# Reading a nanobody interface, one substitution at a time

The surface this nanobody covers on its target, an Imm33-like domain-containing protein, is a stretch of beta strands bordered by loops. Aromatic and aliphatic side chains lie across it, mixed with several acidic groups and an arginine.

Target sequence: MTAPTAPTPQQKAVCDRYGLPVLVPEDMIAVALATLGRSPIYGTRIALPEGGNVSWFIHCGDYSDAEDFYQPVHAEHLHERLPHVMNYLCLPAGARFIIDTEGYEDVWIEAPDPGTAEAP

Starting nanobody: EVQLLESGGGEVQPGGSLRLSCAASGFTLSDYLMSWYRQAPGKQREWVSHINPYGRTAYAESVKGRFTISRDNAKNTLYLQMSSLRAEDTAVYYCARLSIIGGILKLVWGQGTLVTVKP

The two are predicted to dock like this:
Amino acid sequence: MTAPTAPTPQQKAVCDRYGLPVLVPEDMIAVALATLGRSPIYGTRIALPEGGNVSWFIHCGDYSDAEDFYQPVHAEHLHERLPHVMNYLCLPAGARFIIDTEGYEDVWIEAPDPGTAEAP
Amino acid sequence: EVQLLESGGGEVQPGGSLRLSCAASGFTLSDYLMSWYRQAPGKQREWVSHINPYGRTAYAESVKGRFTISRDNAKNTLYLQMSSLRAEDTAVYYCARLSIIGGILKLVWGQGTLVTVKP
Repeated sequence: MTAPTAPTPQQKAVCDRYGLPVLVPEDMIAVALATLGRSPIYGTRIALPEGGNVSWFIHCGDYSDAEDFYQPVHAEHLHERLPHVMNYLCLPAGARFIIDTEGYEDVWIEAPDPGTAEAP
Repeated sequence: EVQLLESGGGEVQPGGSLRLSCAASGFTLSDYLMSWYRQAPGKQREWVSHINPYGRTAYAESVKGRFTISRDNAKNTLYLQMSSLRAEDTAVYYCARLSIIGGILKLVWGQGTLVTVKP
């Protein structure tokens, strides 16, 4: 077991390119393993729930509403199946990305779903 | 709650046009990635198009140049303008958005609207 990993220069570069703060990912990521090999690759980072250990959700191509669509994967193993997403894992809560293997990149921040939102 | 309601489907001849609508409630549509999907009889649901909060759009190769996704922020409504329709476009069309349900990311779908392209 290694110490927590600092963001790589490439992970910092993605955050810098979009003017976003850096947030180190959790050790576990939700991945739709049945979709691997398809394009494009979608990532969504939610605010980490209290007591939760997953904030990243990644799938490729078409989404399915199957109950077992996402499976937990250790972030340190993700590069073996999805090397292209590694540079995006330090994007902050609310981040979305769409990428492919040919250089397409789209990154933005979504507001959280409504809850007990406080007025400014 | 997040709700999506598709409309505008119907029967059309090959080469014809239709515009689908998706009325959204419970959220501001322009703050999210919004997508159209379709499901032909006996086939898996497939992605058709999306539009992100900045207005950037993308299309499946099978519909490029024929379909146009757009939105009207004042009406909180997503559109899919379909032209040059073909028999292979026959499907139930769904609009969709990701939501957090029970701490898990899931797509929210409408009930769908049927498009039939008749010979």

All structures and binding effects described here are predicted by computation, and none has been measured in a laboratory. Residues are numbered sequentially along each chain, without an antibody numbering scheme. Each round alters the nanobody's binding loops, the CDRs, and compares the variant with the best design so far.

## Round 1: H50Q

What happens when glutamine replaces histidine in CDR2?

Result: Predicted affinity falls sharply. His50 rests against target Ile98, whereas the glutamine variant cannot be placed reliably on the target. Glutamine can still form hydrogen bonds, so the missing ingredient may be the flat, rigid ring.

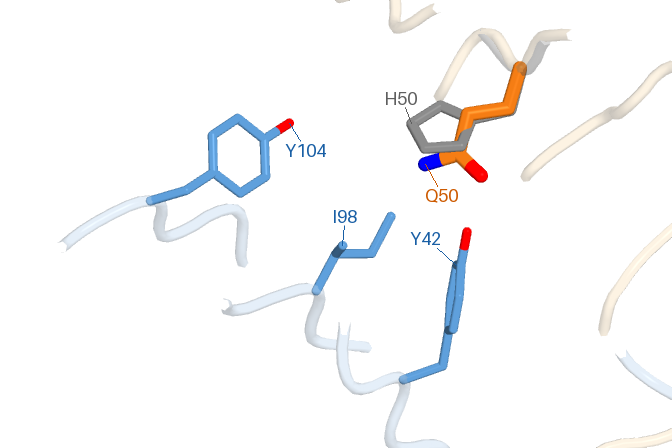
H50Q overlaid on the earlier pose, with the old side chain gray, the new one orange, and target Tyr42, Ile98 and Tyr104 blue. These views use one predicted model apiece and draw its polar contacts as dashes; the discussion ignores those that don't recur across predictions.

## Round 2: P53F

How does phenylalanine compare with the proline in CDR2?

Result: It comes out far behind in the prediction. Pro53 lies against target Trp108, and the variant has no dependable binding position. Proline is compact and restrains the backbone, so phenylalanine could both crowd the tryptophan and loosen the loop.

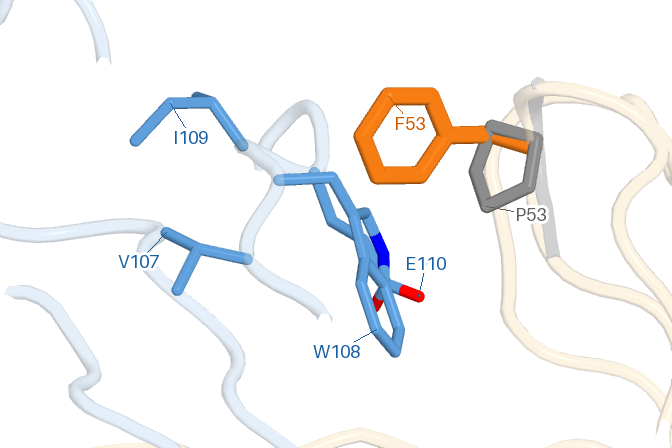
P53F overlaid on the earlier pose, beside target Val107, Trp108, Ile109 and Glu110.

## Round 3: N52D

What if the neighboring asparagine becomes aspartate?

Result: The substitution is predicted to weaken binding greatly. Asn52 hydrogen-bonds to target Asp106 and touches target Trp108, but no convincing complex emerges with aspartate. The two side chains are similar in shape, so the likely trouble is chemical: a hydrogen-bond donor becomes a negative charge facing another negative charge.

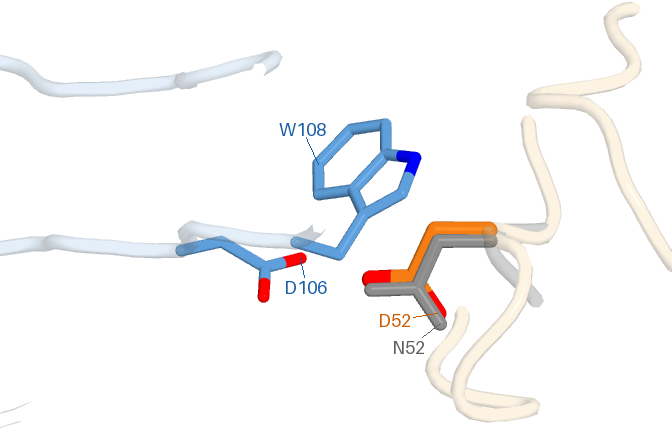
N52D overlaid on the earlier pose, beside target Asp106 and Trp108.

## Round 4: L105T

What does threonine do in place of this CDR3 leucine?

Result: Predicted affinity drops steeply. Leu105 nestles against target Thr44 and Phe57, while the variant's placement is uncertain. Threonine is shorter and more polar, and probably cannot cover that patch as leucine does.

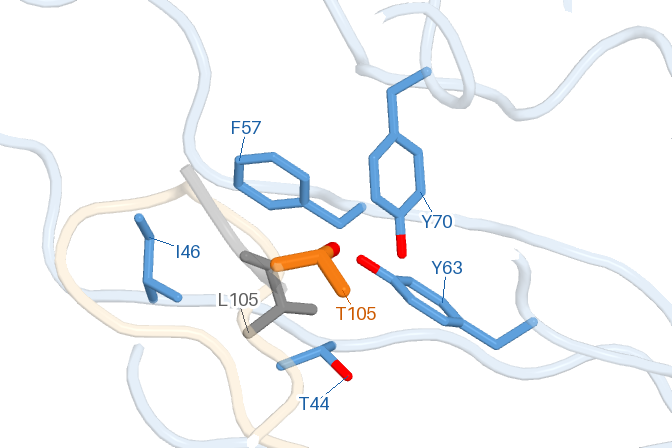
L105T overlaid on the earlier pose, near target Thr44, Phe57 and Tyr63.

## Round 5: Y54R/I100L

How does arginine in CDR2 fare together with leucine in CDR3?

Result: The pair is predicted to strengthen binding, and both substitutions carry forward. Tyr54 leans on target Trp108, whereas Arg54 forms a salt bridge with target Asp106 and a hydrogen bond to the backbone of target Val107. Leu100 keeps isoleucine's contact with target Ile46 and its backbone hydrogen bond to target Asp113. The new charge pair is a tempting explanation, but this comparison cannot assign credit to either substitution.

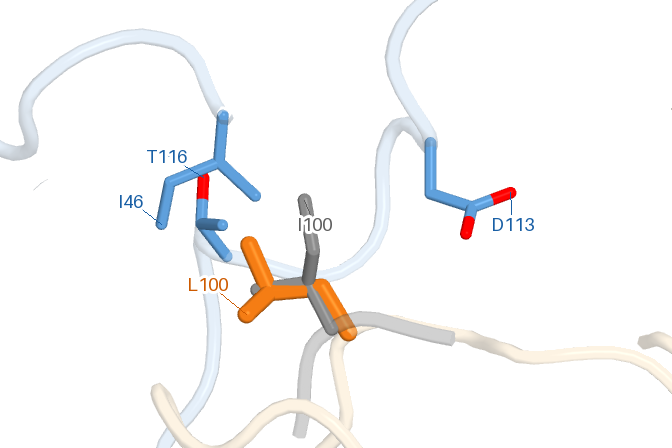
I100L with target Ile46, Asp113 and Thr116.

## Round 6: L98D

What follows when another CDR3 leucine becomes aspartate?

Result: The variant lands far behind in the prediction. Leu98 sits against target Tyr63. Asp98 trades that contact for a salt bridge and a backbone hydrogen bond to target Arg96. Other contacts shift too: binder Leu100 and Leu105 gain some, while binder Arg54 loses its salt bridge and Leu33 and Ser99 lose hydrogen bonds. A charge must shed water to enter an interface, and the new pairing may not repay that cost plus the lost nonpolar contact.

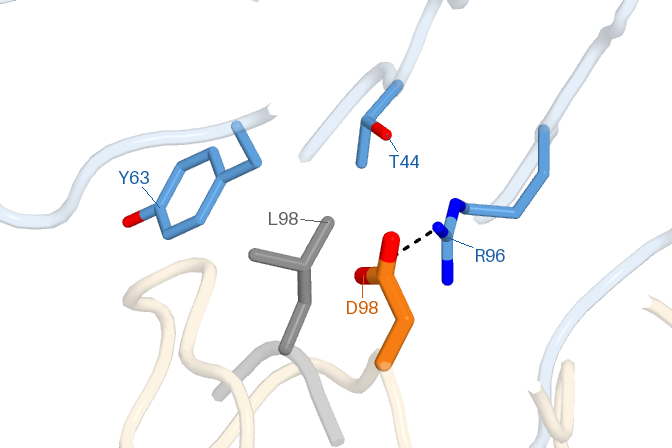
L98D with target Thr44, Tyr63 and Arg96.

## Round 7: L33Y

How does tyrosine compare with leucine in CDR1?

Result: Binding is predicted to be much weaker. Leu33 fits against target Arg96 and Trp108, and its backbone hydrogen-bonds to target Glu110. With tyrosine, the modelled complex is unreliable, perhaps because the long, rigid side chain does not fit this space.

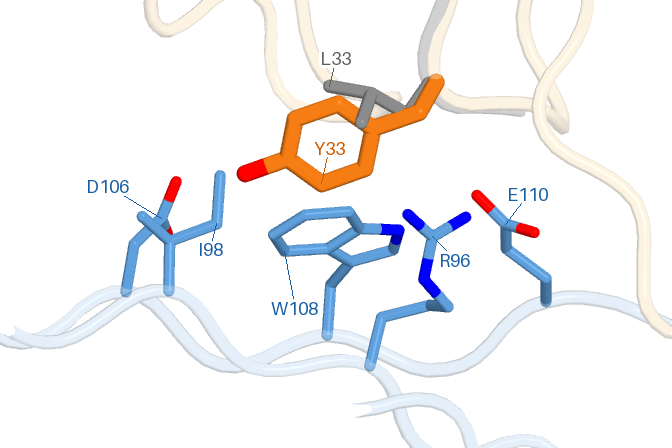
L33Y overlaid on the earlier pose, near target Arg96, Ile98, Trp108 and Glu110.

## Round 8: N52D

Does aspartate at 52 behave differently now that the binder carries Arg54 nearby?

Result: Predicted affinity again falls a long way. Asn52 still engages target Asp106 and Trp108, and the aspartate variant again lacks a trustworthy placement. A nearby positive charge apparently does not offset the suspected repulsion.

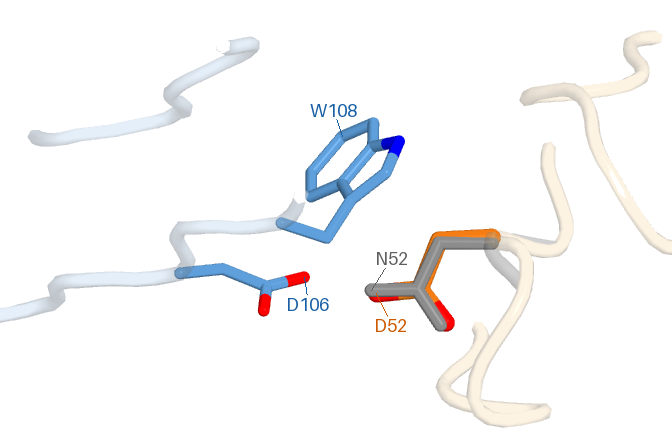
N52D superimposed on the earlier pose, with target Asp106 and Trp108.

## Round 9: L107M

What does methionine do in place of leucine late in CDR3?

Result: Predicted affinity rises, and Met107 joins the best design so far. Both residues contact target Tyr63, but Met107 also makes a backbone hydrogen bond to it, while binder Leu105 loses one. Binder Leu100 gains a backbone hydrogen bond with target Thr116. Flexible, unbranched methionine may let the loop settle more comfortably against the tyrosine.

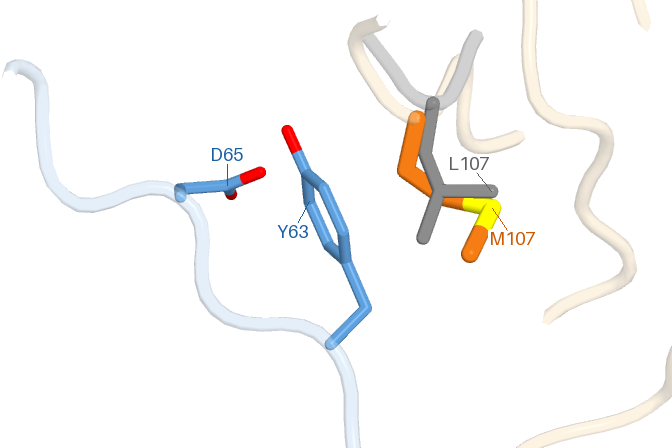
L107M with target Tyr63 and Asp65.

## Round 10: A58H

What happens when a CDR2 alanine grows into histidine?

Result: The substitution is predicted to weaken binding. Ala58 has no consistent target contact at this stage, whereas His58 reaches target Tyr104. Binder Leu33 and Tyr37 also gain contacts, though Leu100 loses its bond with target Thr116. These changes do not clearly explain the decline, and they show that added contact need not help.

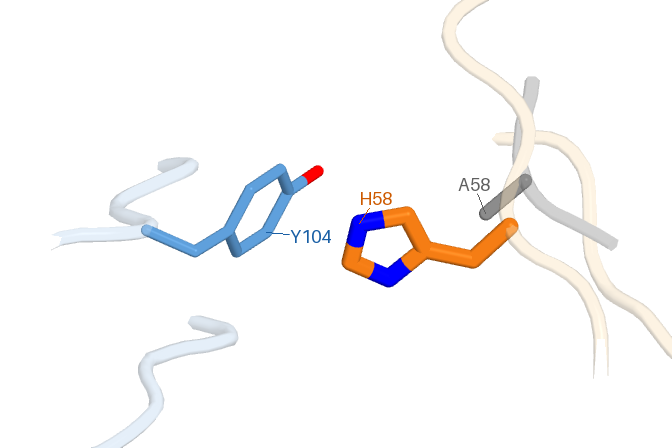
A58H with target Tyr104.

## Round 11: N52T

How does threonine fare at position 52 of CDR2?

Result: It comes out ahead in the prediction and is kept. Thr52 preserves the hydrogen bond to target Asp106 and the contact with target Trp108, and now also presses against the aspartate. Elsewhere, binder Leu33 exchanges target Arg96 for target Tyr42 and Ile98, and binder Arg56 loses a salt bridge. A short, neutral side chain bearing a hydroxyl may suit this spot better than the longer amide.

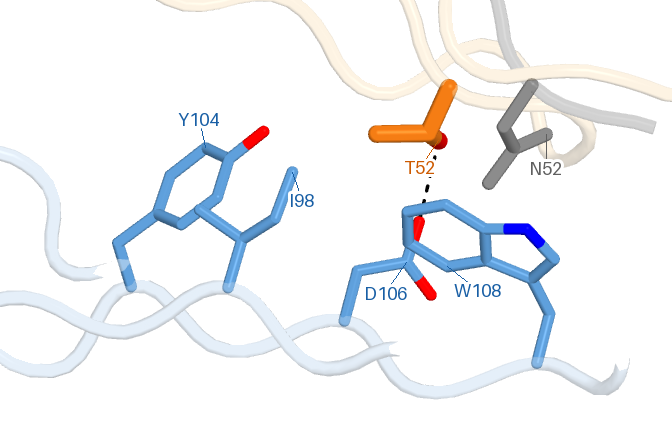
N52T with target Ile98, Tyr104, Asp106 and Trp108.

## Round 12: L100Y

What difference does an aromatic ring make at this CDR3 position?

Result: Predicted affinity is about the same, so leucine stays. Both side chains touch target Ile46, and Tyr100 adds a backbone hydrogen bond to target Asp113. The position seems to have room for differently shaped side chains that offer some nonpolar surface.

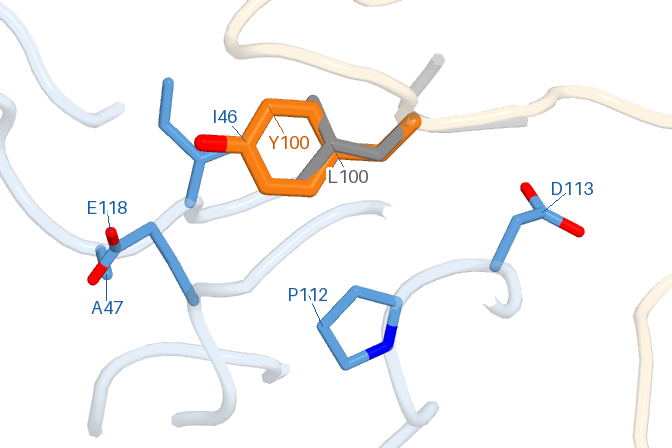
L100Y with target Ile46, Pro112 and Asp113.

## Round 13: Y32D

What if a CDR1 tyrosine becomes aspartate?

Result: The two designs come out roughly level in the prediction, and tyrosine is retained. Tyr32 lies against target Glu110, while Asp32 puts a like charge near it. Binder Asp31 and Leu100 gain contacts as Tyr37 and Arg54 lose some. The contacts do not explain why the repulsion costs so little, though water may screen it.

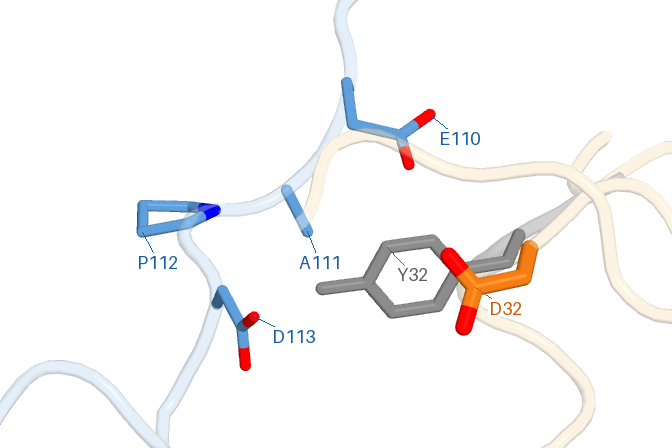
Y32D with target Glu110, Ala111, Pro112 and Asp113.

## Round 14: R54Y

What happens when position 54 in CDR2 returns to tyrosine?

Result: Predicted binding hardly changes, and Arg54 remains. Arginine touches target Tyr18, forms a salt bridge with target Asp106 and hydrogen-bonds to the backbone of target Val107. Tyrosine simply rests against the aspartate. The salt bridge therefore looks dispensable in this design, which cautions against crediting it for round 5.

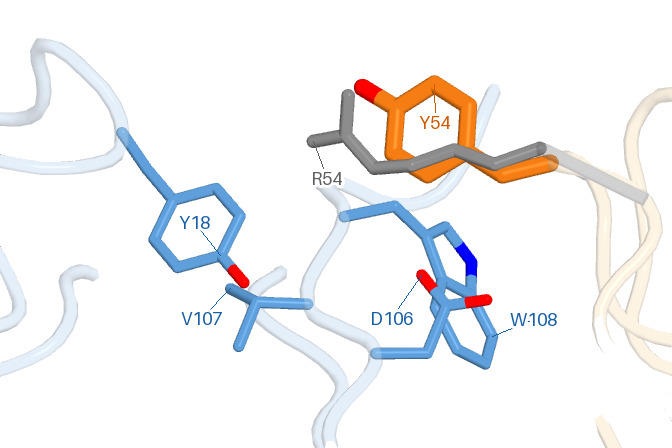
R54Y with target Tyr18, Asp106, Val107 and Trp108.

## Round 15: T52S

How does serine, one methyl group smaller, compare with threonine at 52?

Result: Predicted affinity holds about steady, leaving Thr52 in place. Ser52 keeps the hydrogen bond to target Asp106 and the contact with target Trp108, giving up the extra packing against the aspartate. This suggests that the hydroxyl matters more than the methyl.

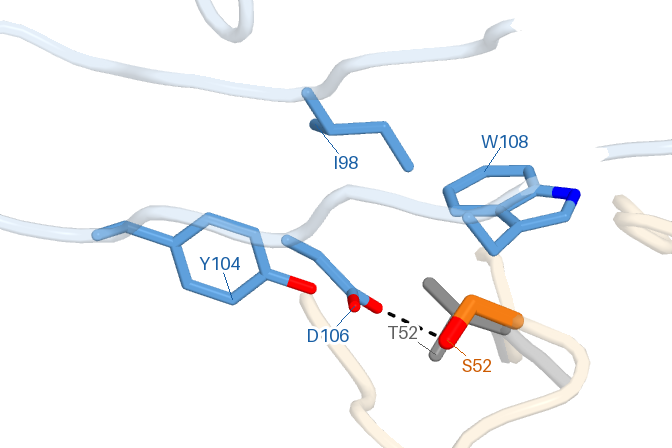
T52S with target Ile98, Tyr104, Asp106 and Trp108.

## Round 16: T52R

What does arginine do at the same position?

Result: It is predicted to weaken binding severely. Threonine tucks against target Asp106 and Trp108, but the arginine variant finds no credible binding arrangement. Its charge complements the aspartate, yet the side chain is probably too long for a site that accepts serine, threonine and asparagine.

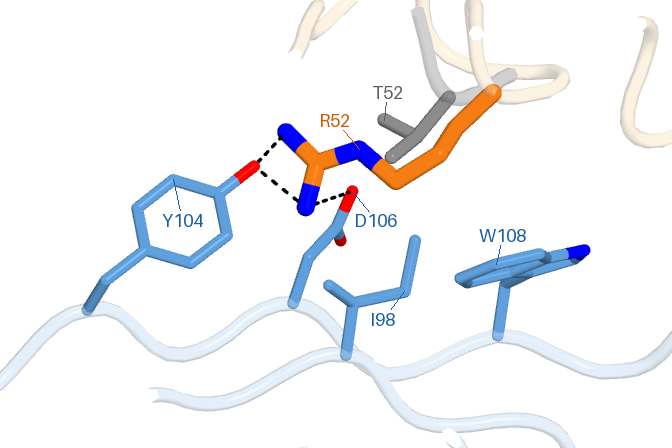
T52R overlaid on the earlier pose, near target Ile98, Tyr104, Asp106 and Trp108.

## Round 17: R54Q/M107W

How does glutamine in CDR2 fare alongside tryptophan in CDR3?

Result: The pair comes out behind in the prediction, and neither substitution is kept. Gln54 touches target Asp106 without arginine's salt bridge or hydrogen bond. Trp107 contacts target Tyr63, as methionine does, but the binder's framework residues Tyr37 and Trp109 lose hydrogen bonds to that target loop. Tryptophan's bulk may disturb the fit, although the two effects cannot be separated.

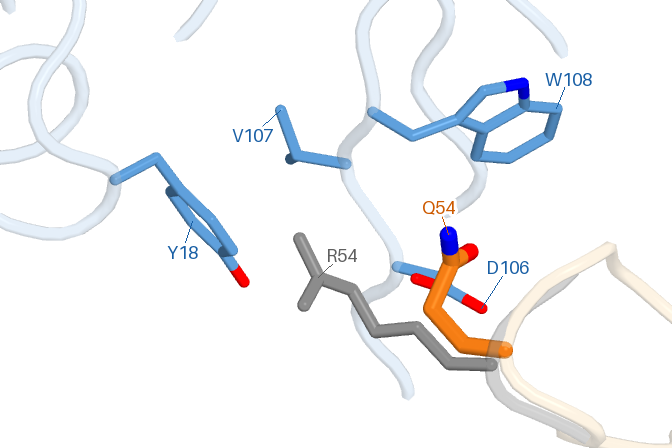
R54Q with target Tyr18, Asp106, Val107 and Trp108.

## The best design overall

The top variant carries N52T/Y54R/I100L/L107M. It comes out far ahead of the starting nanobody in the prediction, and its interface is modelled with confidence.

Final sequence: EVQLLESGGGEVQPGGSLRLSCAASGFTLSDYLMSWYRQAPGKQREWVSHITPRGRTAYAESVKGRFTISRDNAKNTLYLQMSSLRAEDTAVYYCARLSLIGGILKMVWGQGTLVTVKP

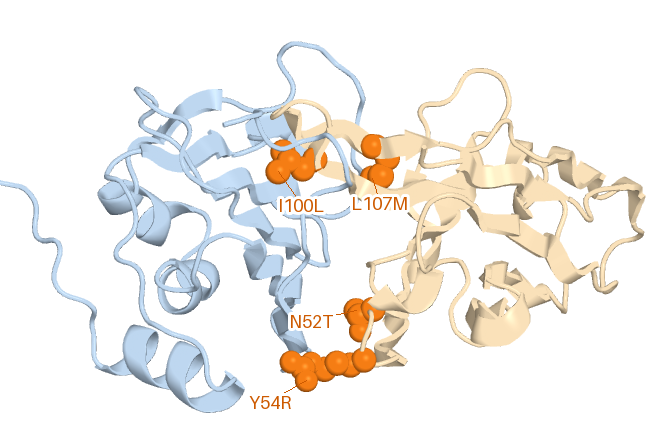
The final complex, with the target pale blue, the binder pale orange and the side chains that differ from the start as orange spheres.

## What this target wants from a binder

The predictions favor well-fitted, largely nonpolar contact with the target's aromatic residues. Binder Leu33 and Pro53 meet target Trp108, and binder Leu105 covers target Thr44 and Phe57. Binder Leu98 and Met107 rest on target Tyr63, with methionine preferred to leucine at 107. Binder His50 supplies a ring that touches target Ile98 and hydrogen-bonds to target Tyr42 and Tyr104. The binder's framework adds contacts through Tyr37, Trp47 and Trp109, whose importance is untested.

At binder position 52, the predictions favor a small, neutral hydrogen-bond donor facing target Asp106, either threonine or serine. Binder positions 32, 54 and 100 are more forgiving, each accepting a quite different side chain with little predicted change.

The predictions argue against aspartate at binder positions 52 and 98, large side chains at 33, 52 and 53, glutamine at 50, histidine at 58 and threonine at 105. On this surface, they favor preserving a snug fit over trading it for a salt bridge.